The target is an ArsR family transcriptional regulator.

Target sequence: MEGHGTGGPARREDEMLRTPVHGTRLDILEWLKDPAAHFPPQRHADPAEHGVHAGPVAARLGVSRRVAETHLGLLTRLGLLRATRIRRRTYYRRDEVRIAEVARMFEKGW

Starting minibinder sequence: MERELSDEEVEEIARKFEPAEFILEEIFGDEFEEALRGATPAERVRIKAKFLLEIYDVLGGSERVKRKLREALQ

Predicted starting complex, target first:
Amino acid sequence: MEGHGTGGPARREDEMLRTPVHGTRLDILEWLKDPAAHFPPQRHADPAEHGVHAGPVAARLGVSRRVAETHLGLLTRLGLLRATRIRRRTYYRRDEVRIAEVARMFEKGW
Amino acid sequence: MERELSDEEVEEIARKFEPAEFILEEIFGDEFEEALRGATPAERVRIKAKFLLEIYDVLGGSERVKRKLREALQ
């Protein structure tokens, strides 16, 4: 019996540990490390200075603007992003000071 | 594989993850919760280390902690 169709519980644990981690909000945080590399130029706000608005994020994720705004809003409420309003549009960038604080919190006791 | 963690060691390490759990849940959502489903305490520690390592790369956390997390996944 080669090529079993069913594996035991222990094999699932190994598969889970080897499976790549991915997530929509993780992708957003990664892209915003260098917005100019991942998003088109913006007319009224330099992506490198202010980040990006929800439209390009929605396009890159393949979701509606409302869904993208939900992710961006959550990340902002967590303190990982900073929102800036320019000409009635909101732009999102990483808040590197707060991000560094969060990273240090995870390092406690390690 | 190195050594089995005692129940006391697992509990101590799990307490270190408490500050991070909220962020892991909010960043990864259902994927994190599903990964933990049915896992033993020792498995949960390893799974949390995996997720934390990924977010550390994104957050720019210290290389020393990243190295320890990678070792825990060995």

All structures and binding outcomes described here are computed predictions, with no experimental measurements behind them.

## Round 1: Lys50→Arg

The starting design is the first reference. In its helix 3, Lys50 hydrogen-bonds to the backbone of target Met16, Leu17 and Thr19. The mutation Lys50→Arg leaves predicted affinity about the same. Arginine keeps the charge but finds no lasting contact, suggesting that these hydrogen bonds are dispensable.

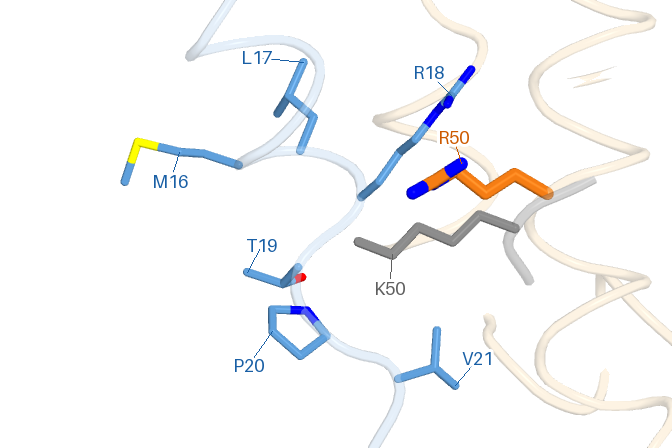
Lys50→Arg, with the old side chain in gray, the new one in orange and target residues Met16 to Val21 in blue. Here and below, any dashes link polar atoms that lie close in one sampled model; the description keeps to bonds found in a majority of the models.

## Round 2: Phe28→Ile and Glu31→Gln

Binder Phe28, in helix 1, rests against target Val21 and Leu26, while Glu31, in helix 2, meets target His22. Together, the mutations are computed to be neutral. Ile28 keeps the same hydrophobic partners, and Gln31 adds hydrogen bonds to target Pro20 and His22 without evident net benefit. The reference stays.

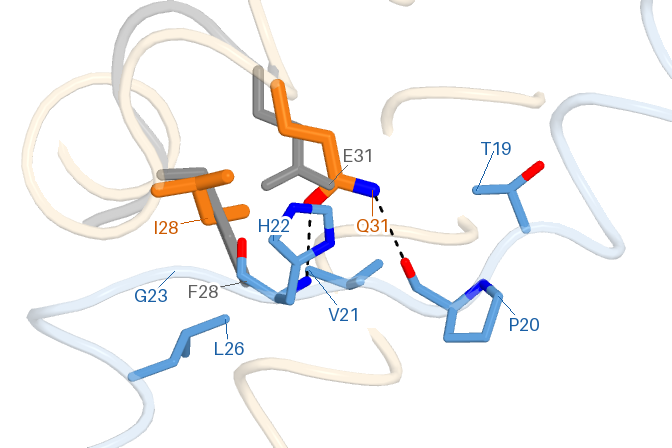
Phe28→Ile and Glu31→Gln beside target Pro20, Val21, His22 and Leu26.

## Round 3: Pro19→Gln and Ala20→Gly

In binder helix 1, Pro19 touches target Met105 and Ala20 touches target Phe106. Predicted affinity is lower with both replaced. The complex cannot be modelled reliably, so the new contacts are unknown. Glycine may loosen the helix, but either mutation could be responsible.

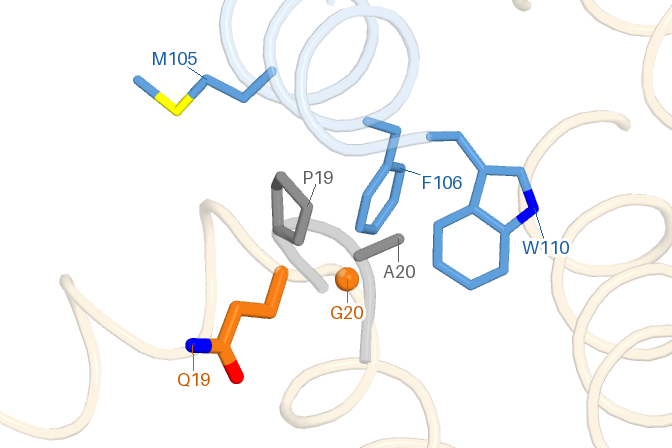
Pro19→Gln and Ala20→Gly with target Met105, Phe106 and Trp110.

## Round 4: Ile23→Val and Ser62→Val

Ile23 of binder helix 1 only grazes target Leu78, and Ser62, in a binder loop, just reaches target Glu107. Valine at both positions is computed to be unfavorable. No dependable binding arrangement emerges. Shortening residue 23 might leave a gap, or a branched side chain might strain the loop.

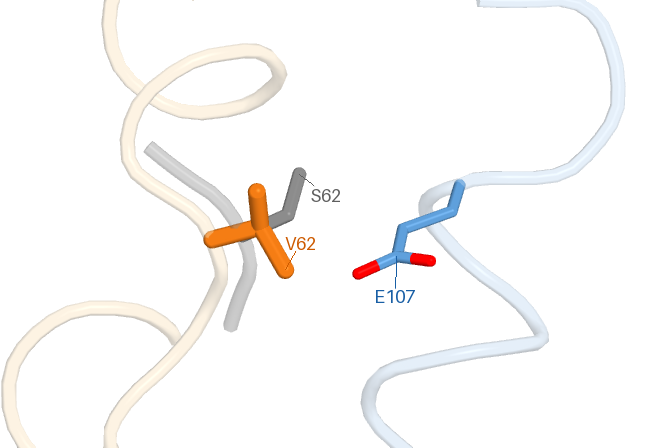
Ser62→Val near target Glu107.

## Round 5: Val58→Lys

From binder helix 3, Val58 nestles against target Leu26, Leu29 and Glu30, and its backbone hydrogen-bonds to target Arg94. Lysine here gives lower predicted affinity. The binder's placement becomes uncertain, but a plausible cause is the cost of burying a long, charged side chain among leucines.

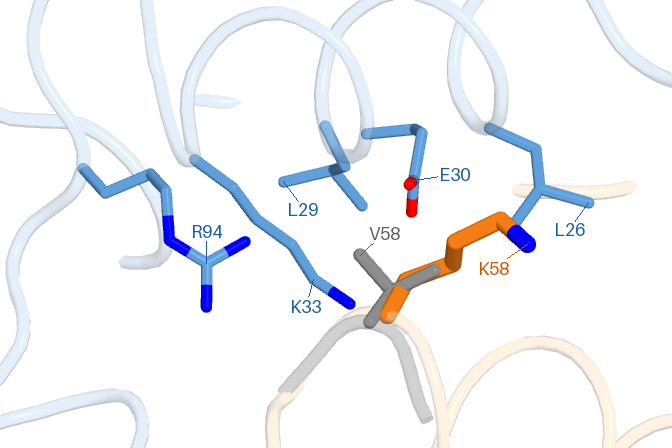
Val58→Lys with target Leu26, Leu29, Glu30, Lys33 and Arg94.

## Round 6: Ile23→Tyr

Binder Ile23, with its marginal contact to target Leu78, now becomes tyrosine. The mutation is computed to be favorable, and this design becomes the reference. Tyr23 lies against target Leu78, Val102, Met105 and Phe106. Its ring probably fills a hydrophobic hollow that isoleucine, like the valine of round 4, is too small to span.

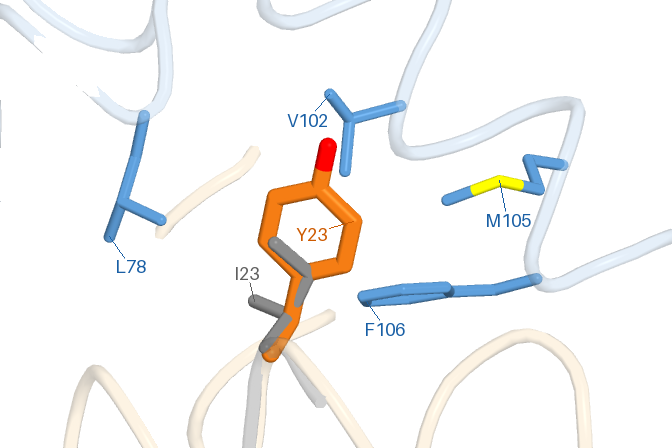
Ile23→Tyr among target Leu78, Val102, Met105 and Phe106.

## Round 7: Asp57→Phe

Asp57, in binder helix 3, hydrogen-bonds through its backbone to target Lys33. With phenylalanine, predicted affinity is essentially unchanged, and the reference stands. The backbone bond persists and the ring gains no partner, so the side chain here seems to matter little.

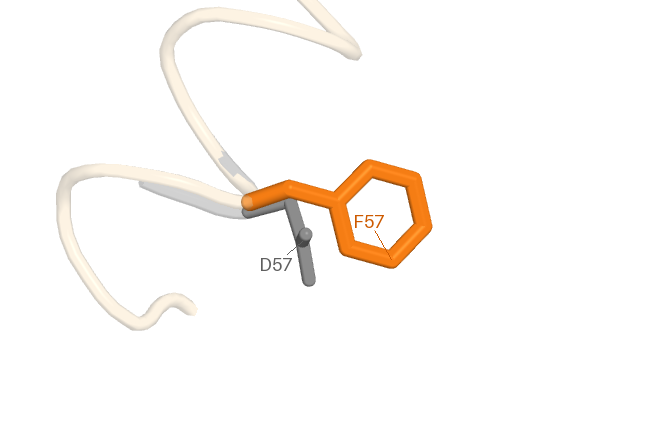
Asp57→Phe, with no target residue near enough to be drawn.

## Round 8: Glu2→Arg and Ile55→Leu

Glu2, in the binder's N-terminal loop, has no consistent target contact, and Ile55, in helix 3, brushes target Leu26 and Phe106. Predicted affinity is far higher for the double mutant, which becomes the reference.

Leu55 now packs against target Phe106, while Arg2 lightly touches target Glu13 and Leu17. Leucine branches farther from the backbone and may fit the aromatic ring better, and a positive charge may suit the acidic stretch around target Glu13. Neither mutation is tested alone, so the credit belongs to the pair.

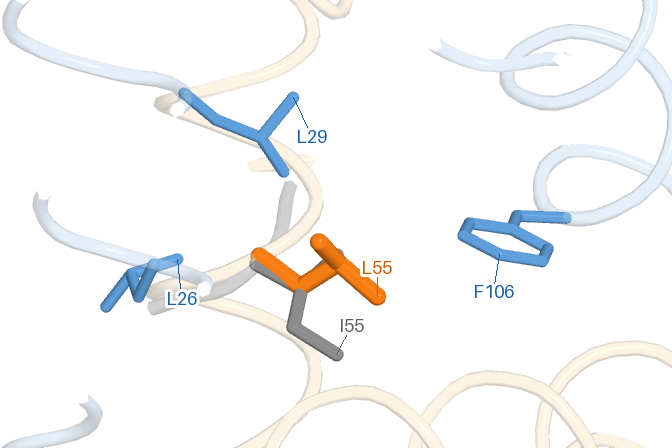
Ile55→Leu beside target Leu26, Leu29 and Phe106.

## Round 9: Ala20→Tyr

The small Ala20 of binder helix 1 sits against target Phe106. Enlarging it to tyrosine is computed to be unfavorable. Tyr20 reaches target Met105, Phe106 and Trp110 and hydrogen-bonds to the nearby backbone, yet binder Lys16 and Pro19 lose their packing on target Gly109 and Met105, respectively. The ring may win its contacts by pushing its neighbours away.

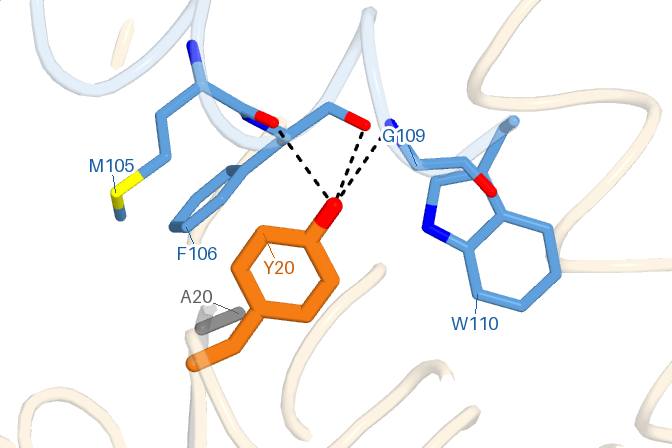
Ala20→Tyr with target Met105, Phe106, Gly109 and Trp110.

## Round 10: Glu43→Arg

Glu43, in binder helix 3, lies against target Glu13, which is also negative. Reversing the binder's charge makes no appreciable difference to predicted affinity, and the mutation is not kept. Arg43 forms a salt bridge with target Glu13 and touches target Ala10. The contacts do not explain the lack of gain, although water may screen charges here.

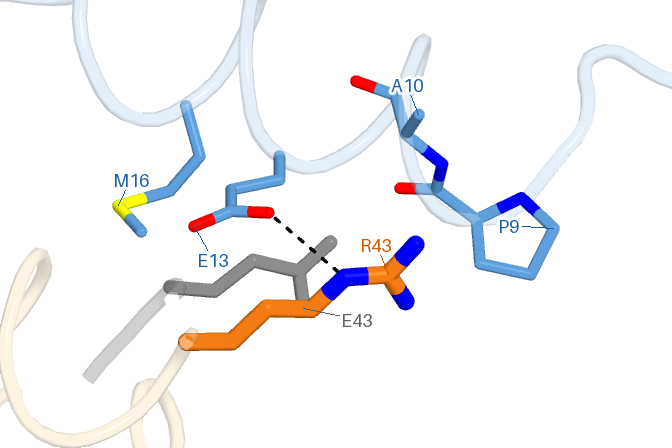
Glu43→Arg near target Pro9, Ala10, Glu13 and Met16.

## Round 11: Lys16→Gly and Phe51→Val

Lys16, in binder helix 1, leans on target Gly109 and Trp110 and hydrogen-bonds to the Gly109 backbone. Phe51, in binder helix 3, covers target Val21. The two mutations lower predicted affinity. Gly16 offers only a backbone hydrogen bond to Trp110, and although Val51 still meets Val21, binder Lys50 and Glu54 no longer do. Lost packing and a more flexible helix could both contribute.

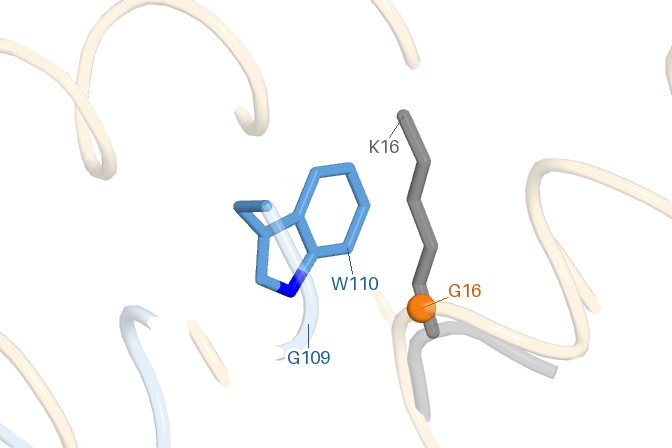
Lys16→Gly beside target Gly109 and Trp110.

## Round 12: Phe28→Leu

In the current reference, binder Phe28 contacts target Val21, His22 and Leu26. Leucine is computed to be unfavorable. Of those partners it retains only Leu26. The isoleucine tolerated in round 2 also held Val21, so reaching that residue may be what counts, though that round had another reference and a second mutation.

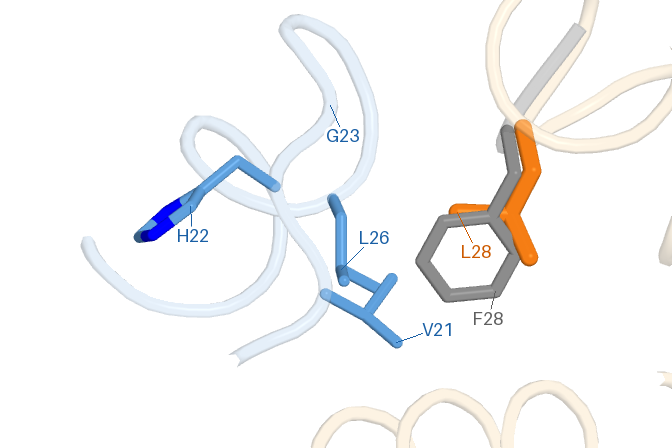
Phe28→Leu with target Val21, His22, Gly23 and Leu26.

## Round 13: Val65→Glu and Lys68→Arg

In binder helix 4, Val65 and Lys68 both adjoin target Trp110, and Val65 also touches target Glu107. This pair of mutations has lower predicted affinity. Neither new residue holds Trp110, and Glu65 brings a negative charge close to Glu107. Repulsion and poorer packing around the tryptophan are both likely costs.

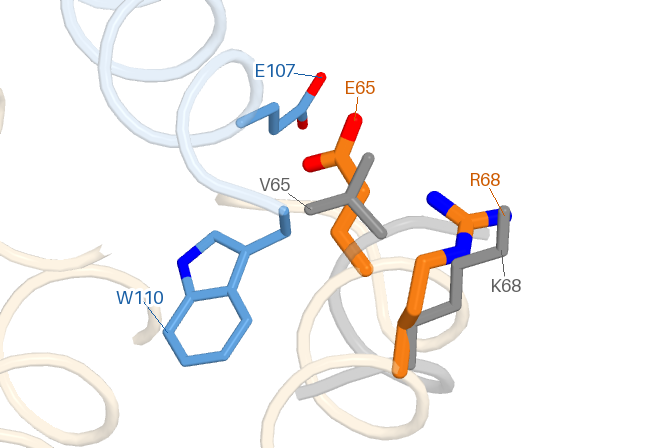
Val65→Glu and Lys68→Arg near target Glu107 and Trp110.

## Round 14: Arg46→Val and Leu69→Tyr

Binder Arg46, in helix 3, contacts target Leu17, and Leu69, in helix 4, contacts target Trp110. The combination is computed to be unfavorable. Both contacts survive, and Tyr69 adds a hydrogen bond to Trp110. However, binder Glu43 no longer packs against target Glu13, and binder Lys50 loses its bond to the Leu17 backbone. These shifts point to no clear cause.

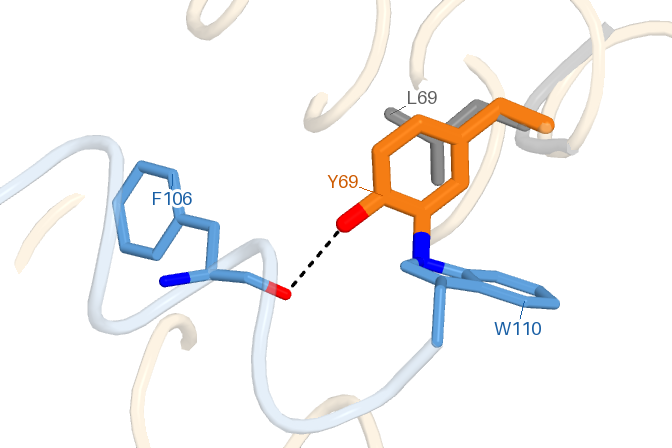
Leu69→Tyr beside target Phe106 and Trp110.

## Round 15: Tyr56→His and Leu59→Ile

In binder helix 3, Tyr56 lies along target Ala103, Phe106 and Glu107, hydrogen-bonding to the last, while Leu59 meets target Ile99 and Phe106. Predicted affinity holds steady after both mutations, leaving the reference in place. His56 keeps only Phe106, but Ile59 picks up Ala103 and binder Ser62 bonds to Glu107, so gains may offset losses.

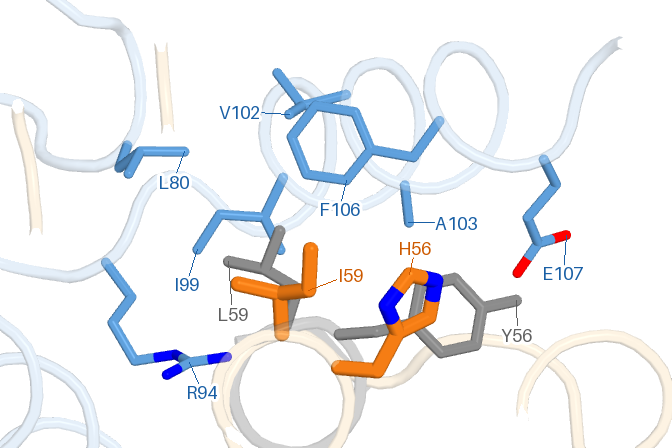
Tyr56→His and Leu59→Ile with target residues including Ile99, Ala103, Phe106 and Glu107.

## Round 16: Glu54→Trp and Tyr56→Asn

Glu54, in binder helix 3, touches target Val21, and nearby Tyr56 faces target Ala103, Phe106 and Glu107. The double mutation is computed to be neutral and is not carried forward. Trp54 spans target Pro20 and Val21, Asn56 makes no persistent contact, and binder Arg64 forms a salt bridge with Glu107. Either these changes compensate for one another or the tyrosine contributes little.

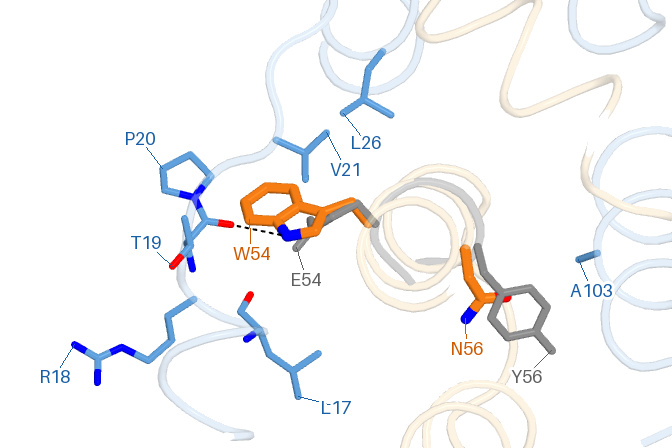
Glu54→Trp and Tyr56→Asn near target Pro20, Val21 and Ala103, with the old binder superimposed on the new pose.

## Round 17: Lys50→Ala and Val65→Asn

Binder Lys50 now bonds to the backbone of target Leu17 and Thr19 and touches target Val21, while binder Val65 abuts target Glu107 and Trp110. Replacing both lowers predicted affinity. Ala50 scarcely reaches Val21, and Asn65 loses Trp110. Rounds 1 and 13 make the polar residue at position 65 the likelier cause, but no variant isolates it.

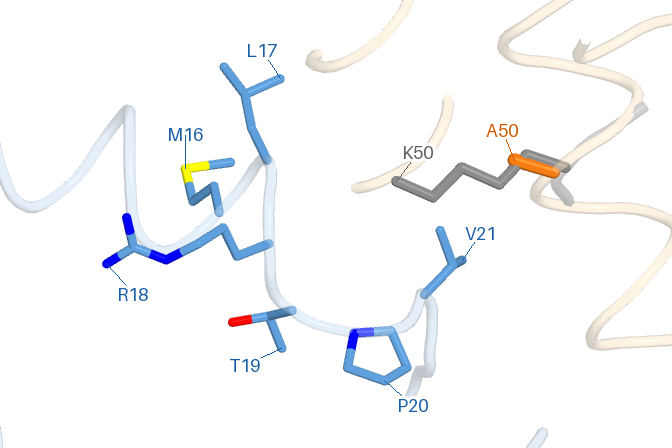
Lys50→Ala alongside target Met16 to Val21.

## Round 18: Glu31→Ser

Glu31, in binder helix 2, makes only glancing contact with target His22 and Gly23. Serine yields much the same predicted affinity, so the reference is retained. Ser31 still skims His22, as might be expected of a tolerant position at the rim of the interface.

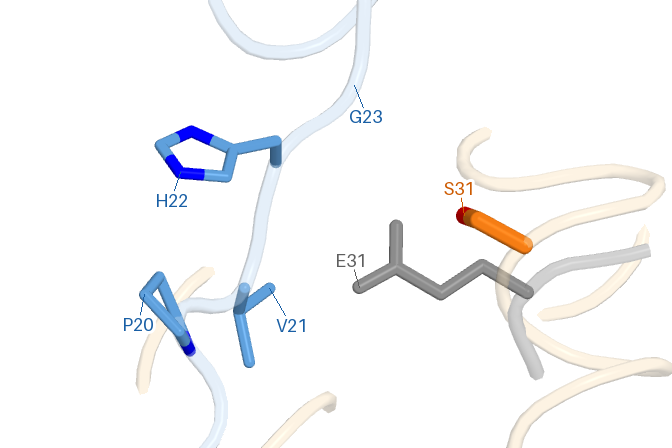
Glu31→Ser near target Pro20, Val21, His22 and Gly23.

## Round 19: Glu54→Ala and Ala72→Val

Binder Glu54 rests on target Val21, whereas Ala72, in binder helix 4, has no stable target partner. Predicted affinity is higher with these mutations, and both enter the reference. Ala54 keeps Val21, Val72 reaches target Trp110, and the backbone of binder Lys16 gains a hydrogen bond to that tryptophan. Enclosing the indole ring more fully may help, as may removing a charge beside Val21, but the two effects cannot be separated.

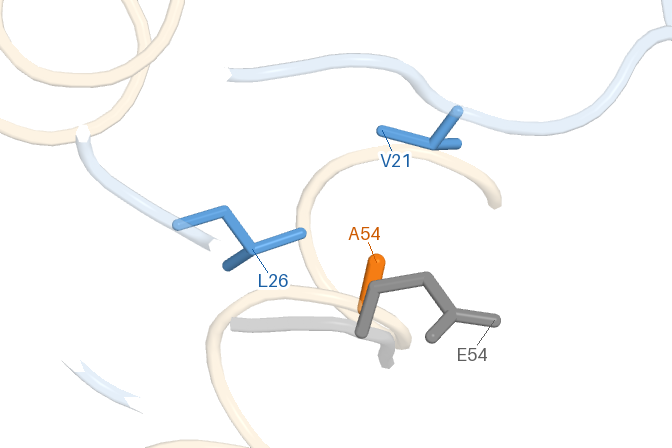
Glu54→Ala beside target Val21 and Leu26.

## The resulting design

The best design is that of round 19, carrying Glu2→Arg, Ile23→Tyr, Glu54→Ala, Ile55→Leu and Ala72→Val. Its predicted affinity is far higher than that of the starting design, and its interface is modelled with confidence.

Final sequence: MRRELSDEEVEEIARKFEPAEFYLEEIFGDEFEEALRGATPAERVRIKAKFLLALYDVLGGSERVKRKLREVLQ

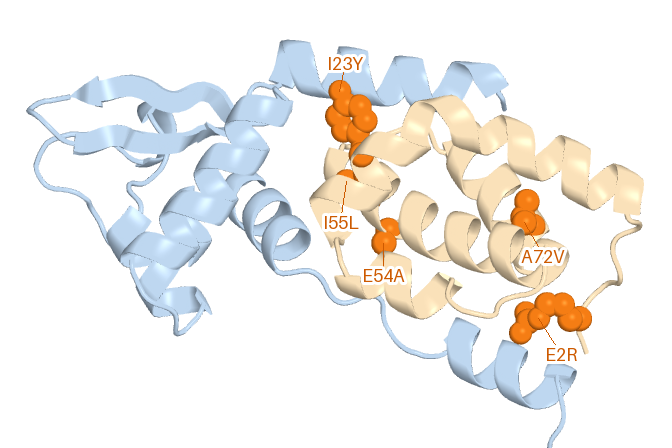
The whole final complex, with the target in pale blue, the binder in pale orange and side chains that differ from the start as orange spheres.

The predictions favor a binder that closely covers the hydrophobic surface formed by target Leu78, Val102, Met105, Phe106 and Trp110. The clearest evidence is for a large aromatic residue, tyrosine, at binder position 23. Leu55 with Arg2, and Val72 with Ala54, are favored as pairs. Binder position 20 appears best kept as alanine, and position 65 as a nonpolar residue against the target's tryptophan. On the patch formed by target Val21, Leu26 and Leu29, the models favor a hydrophobic side chain at binder position 28 that reaches Val21, and valine over lysine at position 58.

The changes to avoid, by these predictions, are bulk at binder position 20, a long charged side chain at 58, leucine at 28, trimming 16 and 51 together, and probably polar or acidic residues at 65. Binder positions 31, 43 and 57 tolerate the substitutions tried, and extra hydrogen bonds or salt bridges do not by themselves ensure higher predicted affinity.